Redesigning a small protein binder, one step at a time

The target was a fatty acid degradation enzyme from Succinimonas, and the sequence below may be just one domain of it. The binder was a minibinder of 78 residues. Every structure and every outcome described here was computed, not measured in a laboratory, so whether any of these designs really binds is unknown.

Target sequence: MKKFPDILKTVKSSRELKLILNIGKDLAWFEGHFPEMAILPGMVAVFWTEEYLRIYFAPNAAIKSVDNVRFMHPIFPDSVVELDIAISPETKTLHFKFCDPDSPDIWIYSSGVLRVV

Starting design: MSKEIEVTALELLELIAGSNQILSIEEDEEGKYFLVTIRSDDGEIRLRVKREPDESVSDFVKRLPTLAMENPDILAAR

Here is the predicted structure of the unmutated complex.
């Protein structure tokens, strides 16, 4: 069962990551959520963000707590979305934003802050 | 404390589905529960969910969408 989207593009610096993701309809997360309309569960965004934190920045990092996550628009199958991650090692925080790559400051799917260890 | 409602993870999924904002998820001081605060139209809802053995917040974050995937009838028609 496929649980991670395809990464179409990666832009990375020491503290920032931008991923362009293809949210394929074949992802396991769309099964049953919801029968009338397939929508990516909001908490999957947090799960993916943690994994990319490990892959791109800190292999041993983990979420200690979740702070102020907002879900503003649903993500549908076969969407192309942007994930922006900014880390601050000094405060042990990560800011994430899922957004429309063509309008990243206007159409935001979800965003939040994670405390990490 | 007086405002916390204990729920199962499945019940939490239903409450999160009706919410636009998770204010916090954290482990309680004794490590027995995850404390979840969500925002609804009528204010904050403070919840606690029993931790499974040795479960981290990371494990919990993965468990919730996994339960949604495994239990499609819980979220349907609600």
């Amino acid at each position: 069962m496929k649980k991670f989207p395809d990464i179409l593009k990666t832009v990375k610096s020491s503290r920032e990551l931008k991923l362009i993701l293809n949210i394929g309809k074949d992802l396991a997360w769309f099964e049953g959520h919801f029968p009338e309309m397939a929508i990516l569960p909001g908490m999957v965004a947090v799960f993916w963000t943690e994994e990319y934190l490990r892959i791109y920045f800190a292999p041993n990092a983990a979420i200690k707590s979740v702070d102020n996550v907002r879900f503003m628009h649903p993500i549908f199958p076969d969407s192309v979305v942007e994930l922006d991650i900014a880390i601050s090692p000094e405060t042990k925080t990560l800011h994430f934003k899922f957004c429309d790559p063509d309008s990243p400051d206007i159409w935001i799917y979800s965003s939040g802050v994670l405390r990490v260890v | 404390m007086s405002k916390e409602i204990e729920v199962t993870a499945l019940e939490l999924l239903e409450l999160i589905a009706g919410s636009n904002q998770i204010l916090s998820i954290e482990e309680d001081e004794e490590g027995k529960y995850f404390l979840v605060t969500i925002r609804s139209d009528d204010g904050e809802i403070r919840l606690r969910v029993k931790r499974e053995p040795d479960e981290s917040v990371s494990d919990f974050v993965k468990r919730l969408p996994t339960l949604a995937m495994e239990n499609p009838d819980i979220l349907a028609a609600r």

In the starting model, the binder held the target in three places. Binder strand 1 (N20 to I25) lay along a target strand, joined to it by backbone hydrogen bonds with V66, N68, V69 and F71. Binder helix 2 (V57 to M69) covered a greasy patch made by target residues A28, W29, M43, V46 and F47, while S58 on that helix hydrogen-bonded to target E50 and to the backbone of target I63. Finally, the binder's tail loop rested P72 on target G32 and L75 on target H33.

Each step below changed one or more binder residues in the best design so far, called the baseline. A change was carried forward only if the prediction improved.

Step 1. S58I and V61W were made together on binder helix 2. The pair was predicted to be strongly deleterious, and the baseline stayed as it was. S58 had hydrogen-bonded to target E50 and the I63 backbone, and V61 had packed on target M43, V46 and F47. With both replaced, the model could not place the binder with confidence. Isoleucine cannot replace a side-chain hydrogen bond, which may have contributed, but the two effects cannot be separated.

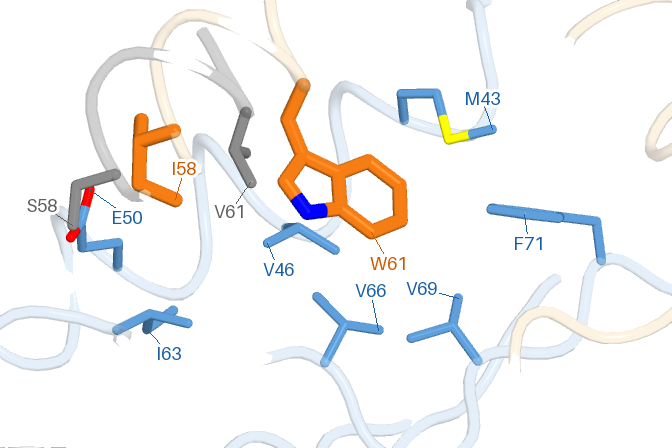
Close-up of V61W and S58I, with the old side chains in gray, the new ones in orange and target residues including M43, V46, E50 and I63 in blue. The close-ups each come from a single predicted structure, whose polar contacts are dashed; the text counts only contacts that most of the models share.

Step 2. N20W, on strand 1, was combined with P65W, on helix 2. The calculation strongly disfavored the combination, so neither change was kept. N20 had paired with target F71 through its backbone, and P65 had packed on target W29, M43 and V44. No dependable pose remained. Tryptophan was probably too bulky for at least one of these places, though the model does not say which.

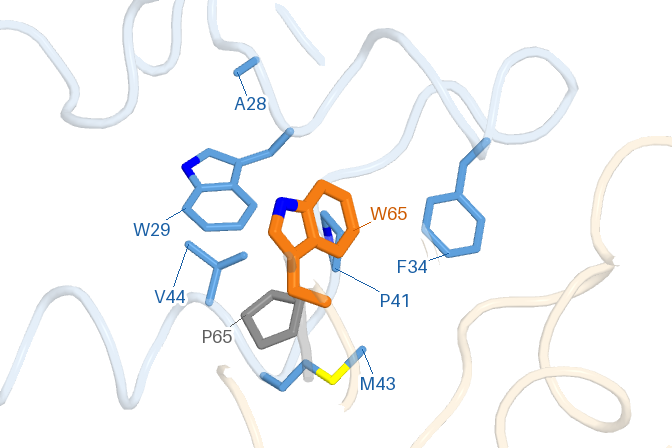
Close-up of P65W beside target residues A28, W29, P41, M43 and V44.

Step 3. I25T changed a residue of strand 1 that lay against target V66. The modelled interaction got weaker, and I25 was retained. T25 kept both the backbone hydrogen bond and the packing with V66, so the listed contacts did not explain the loss. A likely reason is that threonine is more polar than isoleucine, and so a poorer partner for a greasy valine.

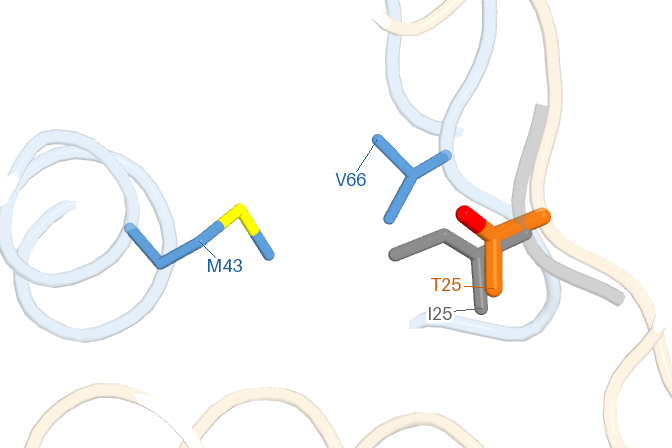
Close-up of I25T beside target residues M43 and V66.

Step 4. V61A trimmed the helix 2 residue that packed on target M43, V46 and F47. It came out far behind in the prediction, and the baseline held. The confident pose was lost along with those contacts. Alanine is smaller than valine and presumably filled too little of this greasy patch.

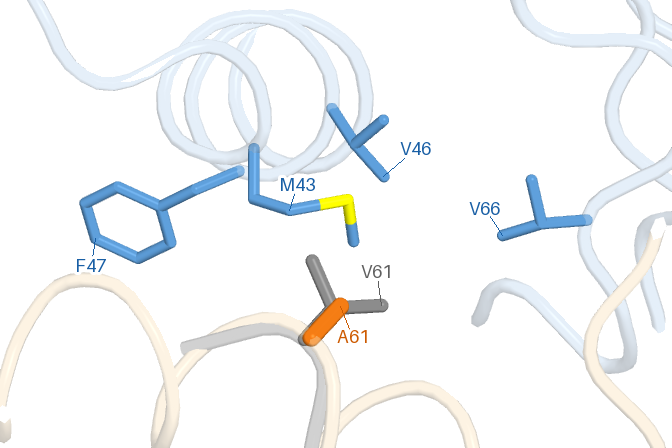
Close-up of V61A beside target residues M43, V46, F47 and V66.

Step 5. Q21N and L23P, both on strand 1, were joined by A76Q in the tail loop. The trio was predicted to bind much worse and was dropped. Q21 had hydrogen-bonded to target N68 and packed on R70, L23 had paired with N68 through its backbone, and A76 had no steady target contact. None of the three new residues was placed confidently. Proline is a poor fit in a paired strand, which makes L23P a suspect, but not a proven one.

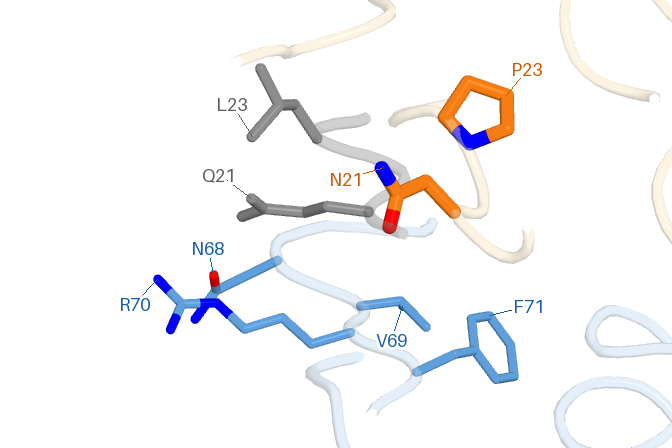
Close-up of Q21N and L23P beside target residues N68, V69, R70 and F71.

Step 6. M69H replaced a greasy residue near the end of helix 2. The change was strongly disfavored by the calculation, and M69 stayed. M69 had packed on target A28 and W29, whereas H69 had no reliable placement. Histidine is more polar than methionine, which probably suited this greasy spot badly.

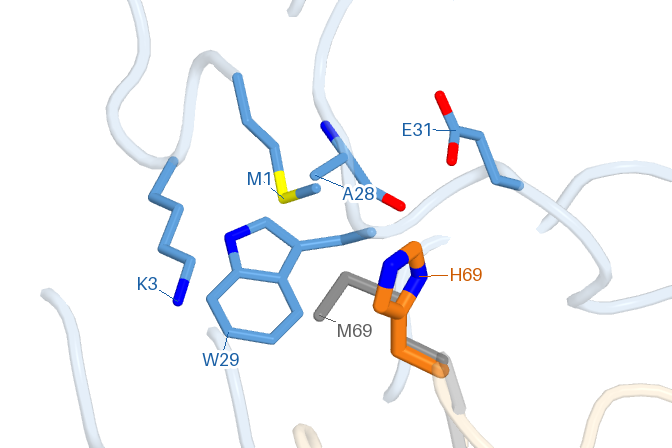
Close-up of M69H beside target residues M1, K3, A28, W29 and E31.

Step 7. A76Q was tried alone in the tail loop. It was predicted to be beneficial and became part of the baseline. A76 had made no steady contact, while Q76 hydrogen-bonded to target H33. The likely gain is simple: glutamine's side chain can form a hydrogen bond, and alanine's cannot. The result also suggests that the trouble in step 5 came from Q21N, L23P or both.

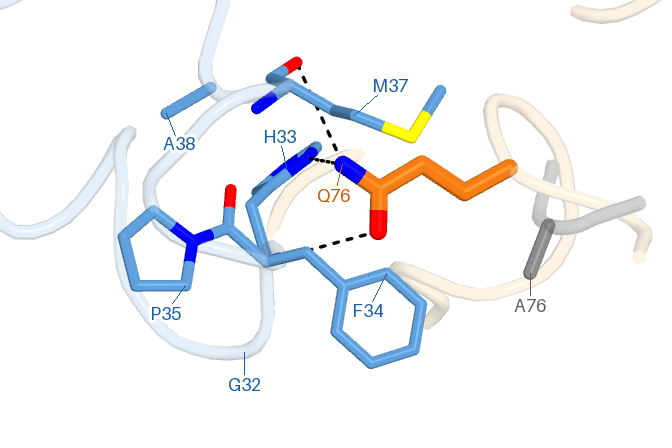
Close-up of A76Q beside target residues G32, H33, F34 and M37.

Step 8. V61I enlarged the central greasy residue of helix 2 slightly. It was predicted to be neutral, so V61 remained in the baseline. V61 had packed on target M43, V46, F47 and I63; I61 kept all four and also reached V66. Isoleucine is only a little larger than valine and equally greasy, which may be why so little changed.

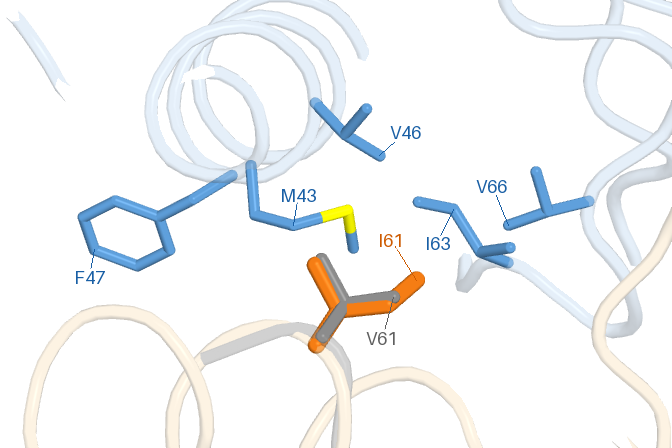
Close-up of V61I beside target residues M43, V46, F47, I63 and V66.

Step 9. L23V made a small trim on strand 1. The variant was predicted to bind worse, and L23 was kept. V23 still paired with target N68 and added a backbone hydrogen bond with V69, but the whole pose shifted. N20 lost its backbone bond with target F71, and Q21 lost its hydrogen bond to N68 and its packing on R70. Those losses probably outweighed new contacts from Q21, V57 and S58, though why so small a trim moved the pose is unclear.

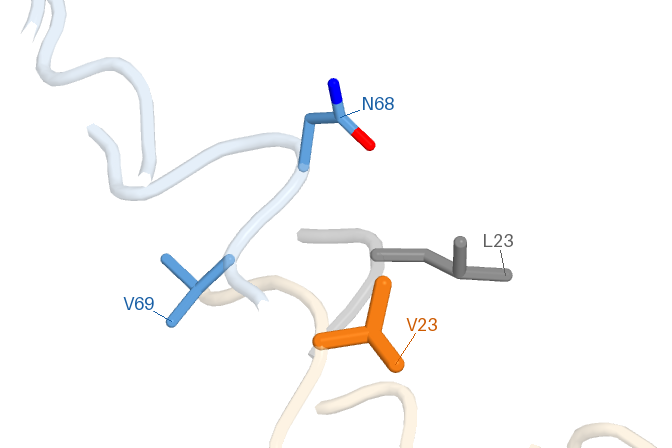
Close-up of L23V beside target residues N68 and V69.

Step 10. L23K, V61I and M69L were made together, one on strand 1 and two on helix 2. The trio came out ahead in the prediction and was carried forward. K23 kept the backbone bond with target N68, I61 again reached V66, and L69 packed on A28 and W29 just as M69 had. P65 lost its contacts with target M43 and V44. The contacts do not show where the gain arose; V61I had been neutral alone, so K23, L69 or the combination may have mattered.

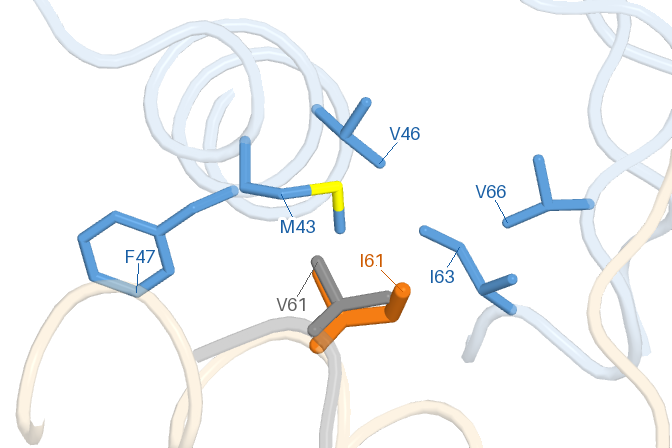
Close-up of V61I, one of three changes in this step, beside target residues M43, V46, F47, I63 and V66.

Step 11. K23L restored the earlier leucine, while V57P put a proline in helix 2. Together they were predicted to be deleterious, and the baseline kept K23 and V57. Residue 23 still paired with target N68 through its backbone, and residue 57 still packed on target K64. The contacts therefore do not explain the result, nor show which change was to blame.

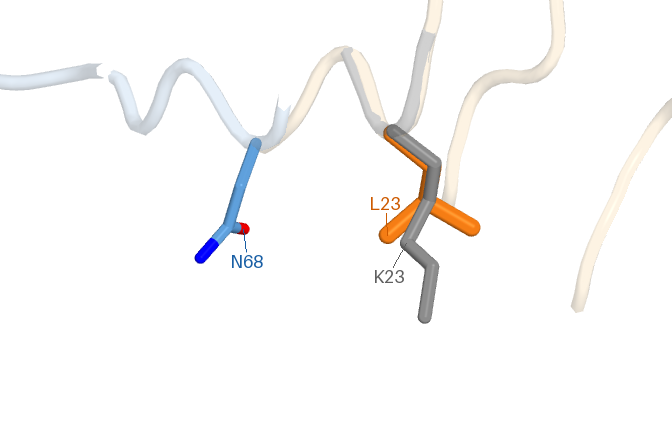
Close-up of K23L beside target residue N68.

Step 12. S24F, on strand 1, was paired with S58I, on helix 2. The modelled interaction got much weaker, and both serines were kept. S24 had touched target V66 only lightly, while S58 had hydrogen-bonded to target E50 and R54. The new pair gave no trustworthy pose. Losing the polar side chain at 58 may have hurt, but F24 could equally be responsible.

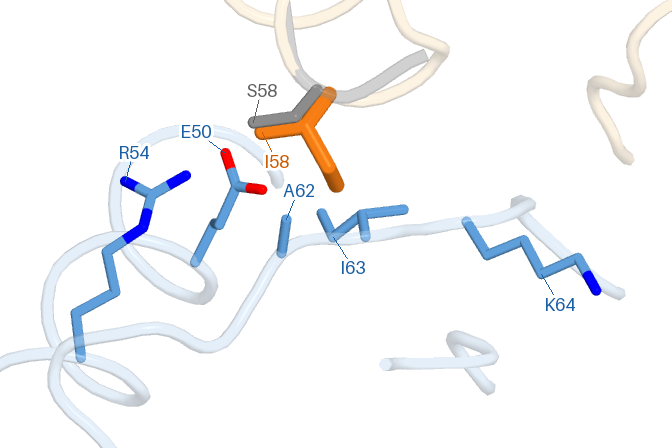
Close-up of S58I, with the variant laid onto the earlier design's pose, beside target residues E50, R54, A62, I63 and K64.

Step 13. A17E placed an acidic residue on binder helix 1. It was favored by the calculation and joined the baseline. A17 had no steady target contact; E17 packed on target P41, and its side chain hydrogen-bonded to the backbone of G42 and M43. Those new bonds, impossible for alanine's side chain, are the likely source of the gain. Nearby, V57 gained packing on target I63, and S58 exchanged its bond to R54 for one to the I63 backbone.

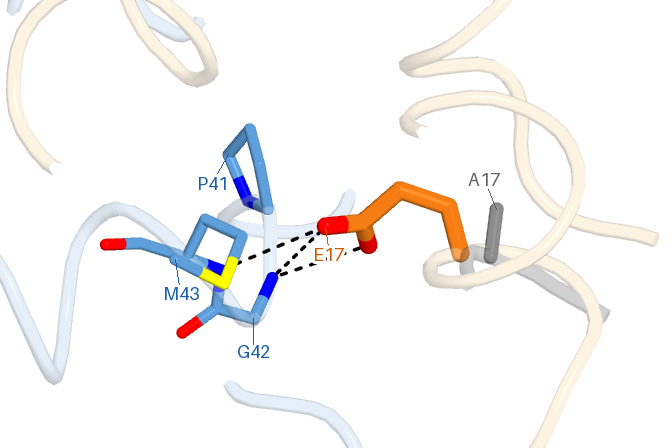
Close-up of A17E beside target residues P41, G42 and M43.

Step 14. Q21W, on strand 1, was combined with L75Y, in the tail loop. The double change was predicted to bind worse and was set aside. W21 kept the contacts with target N68 and R70, and Y75 moved from P41 to H33 and F34. Meanwhile E17 lost its contacts with target P41, G42 and M43, and turned to H33 instead. The larger aromatic side chains may have disturbed E17, but the pair cannot be untangled.

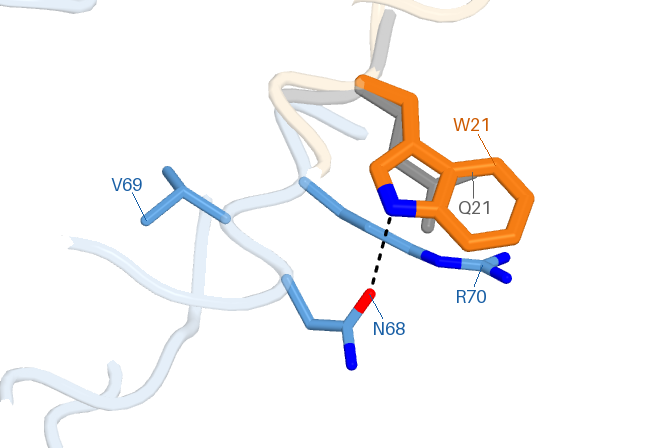
Close-up of Q21W beside target residues N68, V69 and R70.

Step 15. L64Y put a larger, more polar residue on helix 2. It was predicted to be strongly deleterious, and L64 was retained. Y64 still packed on target M43, so the damage appeared elsewhere. E17 lost its bond to the M43 backbone, V57 and S58 lost their contacts with I63, and binder K62 came close to target R54. Both of those residues are positively charged, so repulsion probably added to the cost.

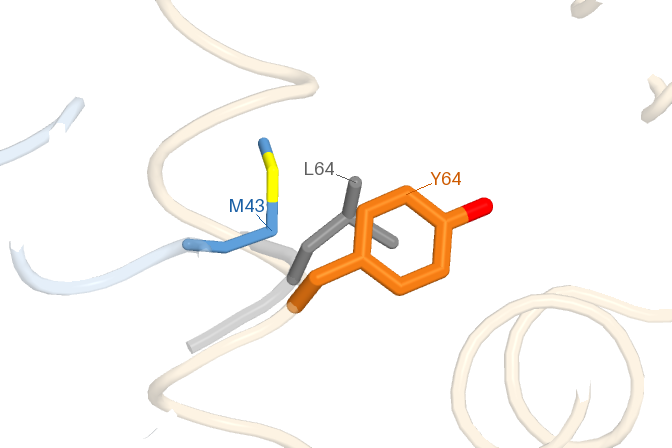
Close-up of L64Y beside target residue M43.

Step 16. E17V, S58I and Q76T changed helix 1, helix 2 and the tail loop at once. The trio came out far behind in the prediction, and the baseline was unchanged. E17 had bonded to the backbone of target G42 and M43, S58 had bonded to E50 and the I63 backbone, and Q76 had by then only lightly touched H33 and M37. No confident placement survived. Neither valine nor isoleucine can form side-chain hydrogen bonds, a probable cause, though the shares are unknown.

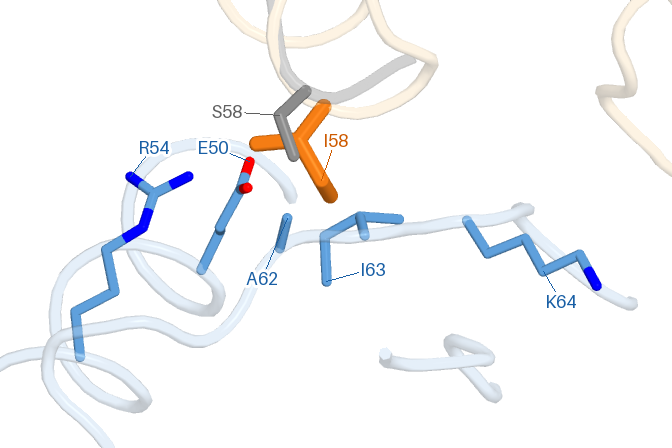
Close-up of S58I, with the variant laid onto the earlier design's pose, beside target residues E50, R54, A62, I63 and K64.

Step 17. P65A, on helix 2, was made with L75V, in the tail loop. The pair was predicted to be beneficial and was carried forward. A65 kept its packing on target W29 and F47 but lost V44. V75 packed on H33, I39 and P41, where L75 had met only P41. A68 also gained packing on P41, and P72 on G32. The wider greasy contact around the loop may explain the gain, but the two changes were not tested apart.

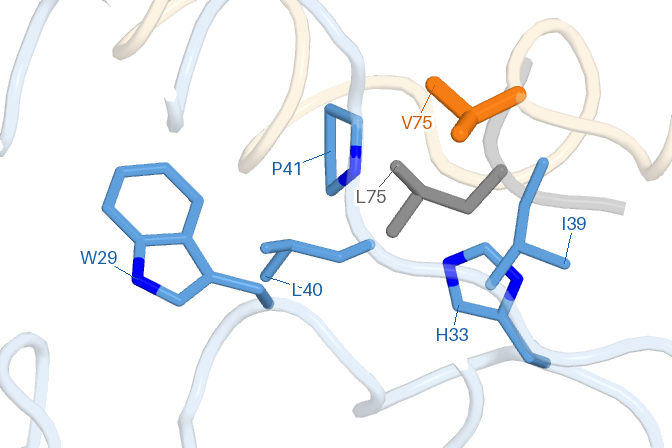
Close-up of L75V beside target residues W29, H33, I39, L40 and P41.

The design from step 17 was the overall best, and was predicted to bind far better than the starting design. It carried A17E, L23K, V61I, P65A, M69L, L75V and A76Q.

Final design: MSKEIEVTALELLELIEGSNQIKSIEEDEEGKYFLVTIRSDDGEIRLRVKREPDESVSDFIKRLATLALENPDIVQAR

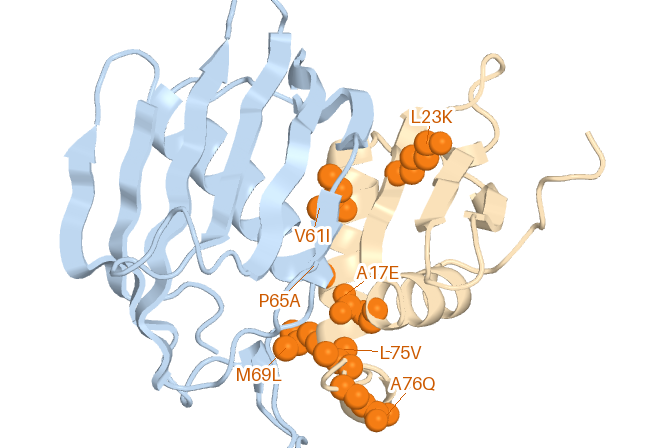
The whole final complex, with the target in pale blue, the binder in pale orange and the side chains that differ from the starting design as orange spheres.

What this target wants from a binder

The predictions favored a binder strand paired with the target strand from V66 to F71. Position 25 did better with greasy isoleucine than with threonine. At 23, the backbone did the pairing; lysine was part of a favored trio, valine was disfavored, and proline appeared only in a failed trio.

On helix 2, position 61 wanted a mid-sized greasy side chain against target M43, V46 and F47: valine and isoleucine scored alike, alanine was far worse, and tryptophan failed in company. Leucine was preferred to tyrosine at 64. At 69, methionine and leucine both suited target A28 and W29, while histidine did not. Small alanine at 65 came with a gain and bulky tryptophan with a failure, each alongside another change.

Polar side chains helped where they could hydrogen-bond: glutamate at 17 with the backbone of target G42 and M43, and glutamine at 76 near H33. Serine at 58 looked worth keeping, since isoleucine there failed three times, though never alone. In the tail, valine at 75 looked promising and tyrosine less so, again only in combinations.

The things to avoid, according to these predictions, were shrinking the greasy center of helix 2, putting a polar residue against A28 and W29, and changes that brought binder K62 close to target R54.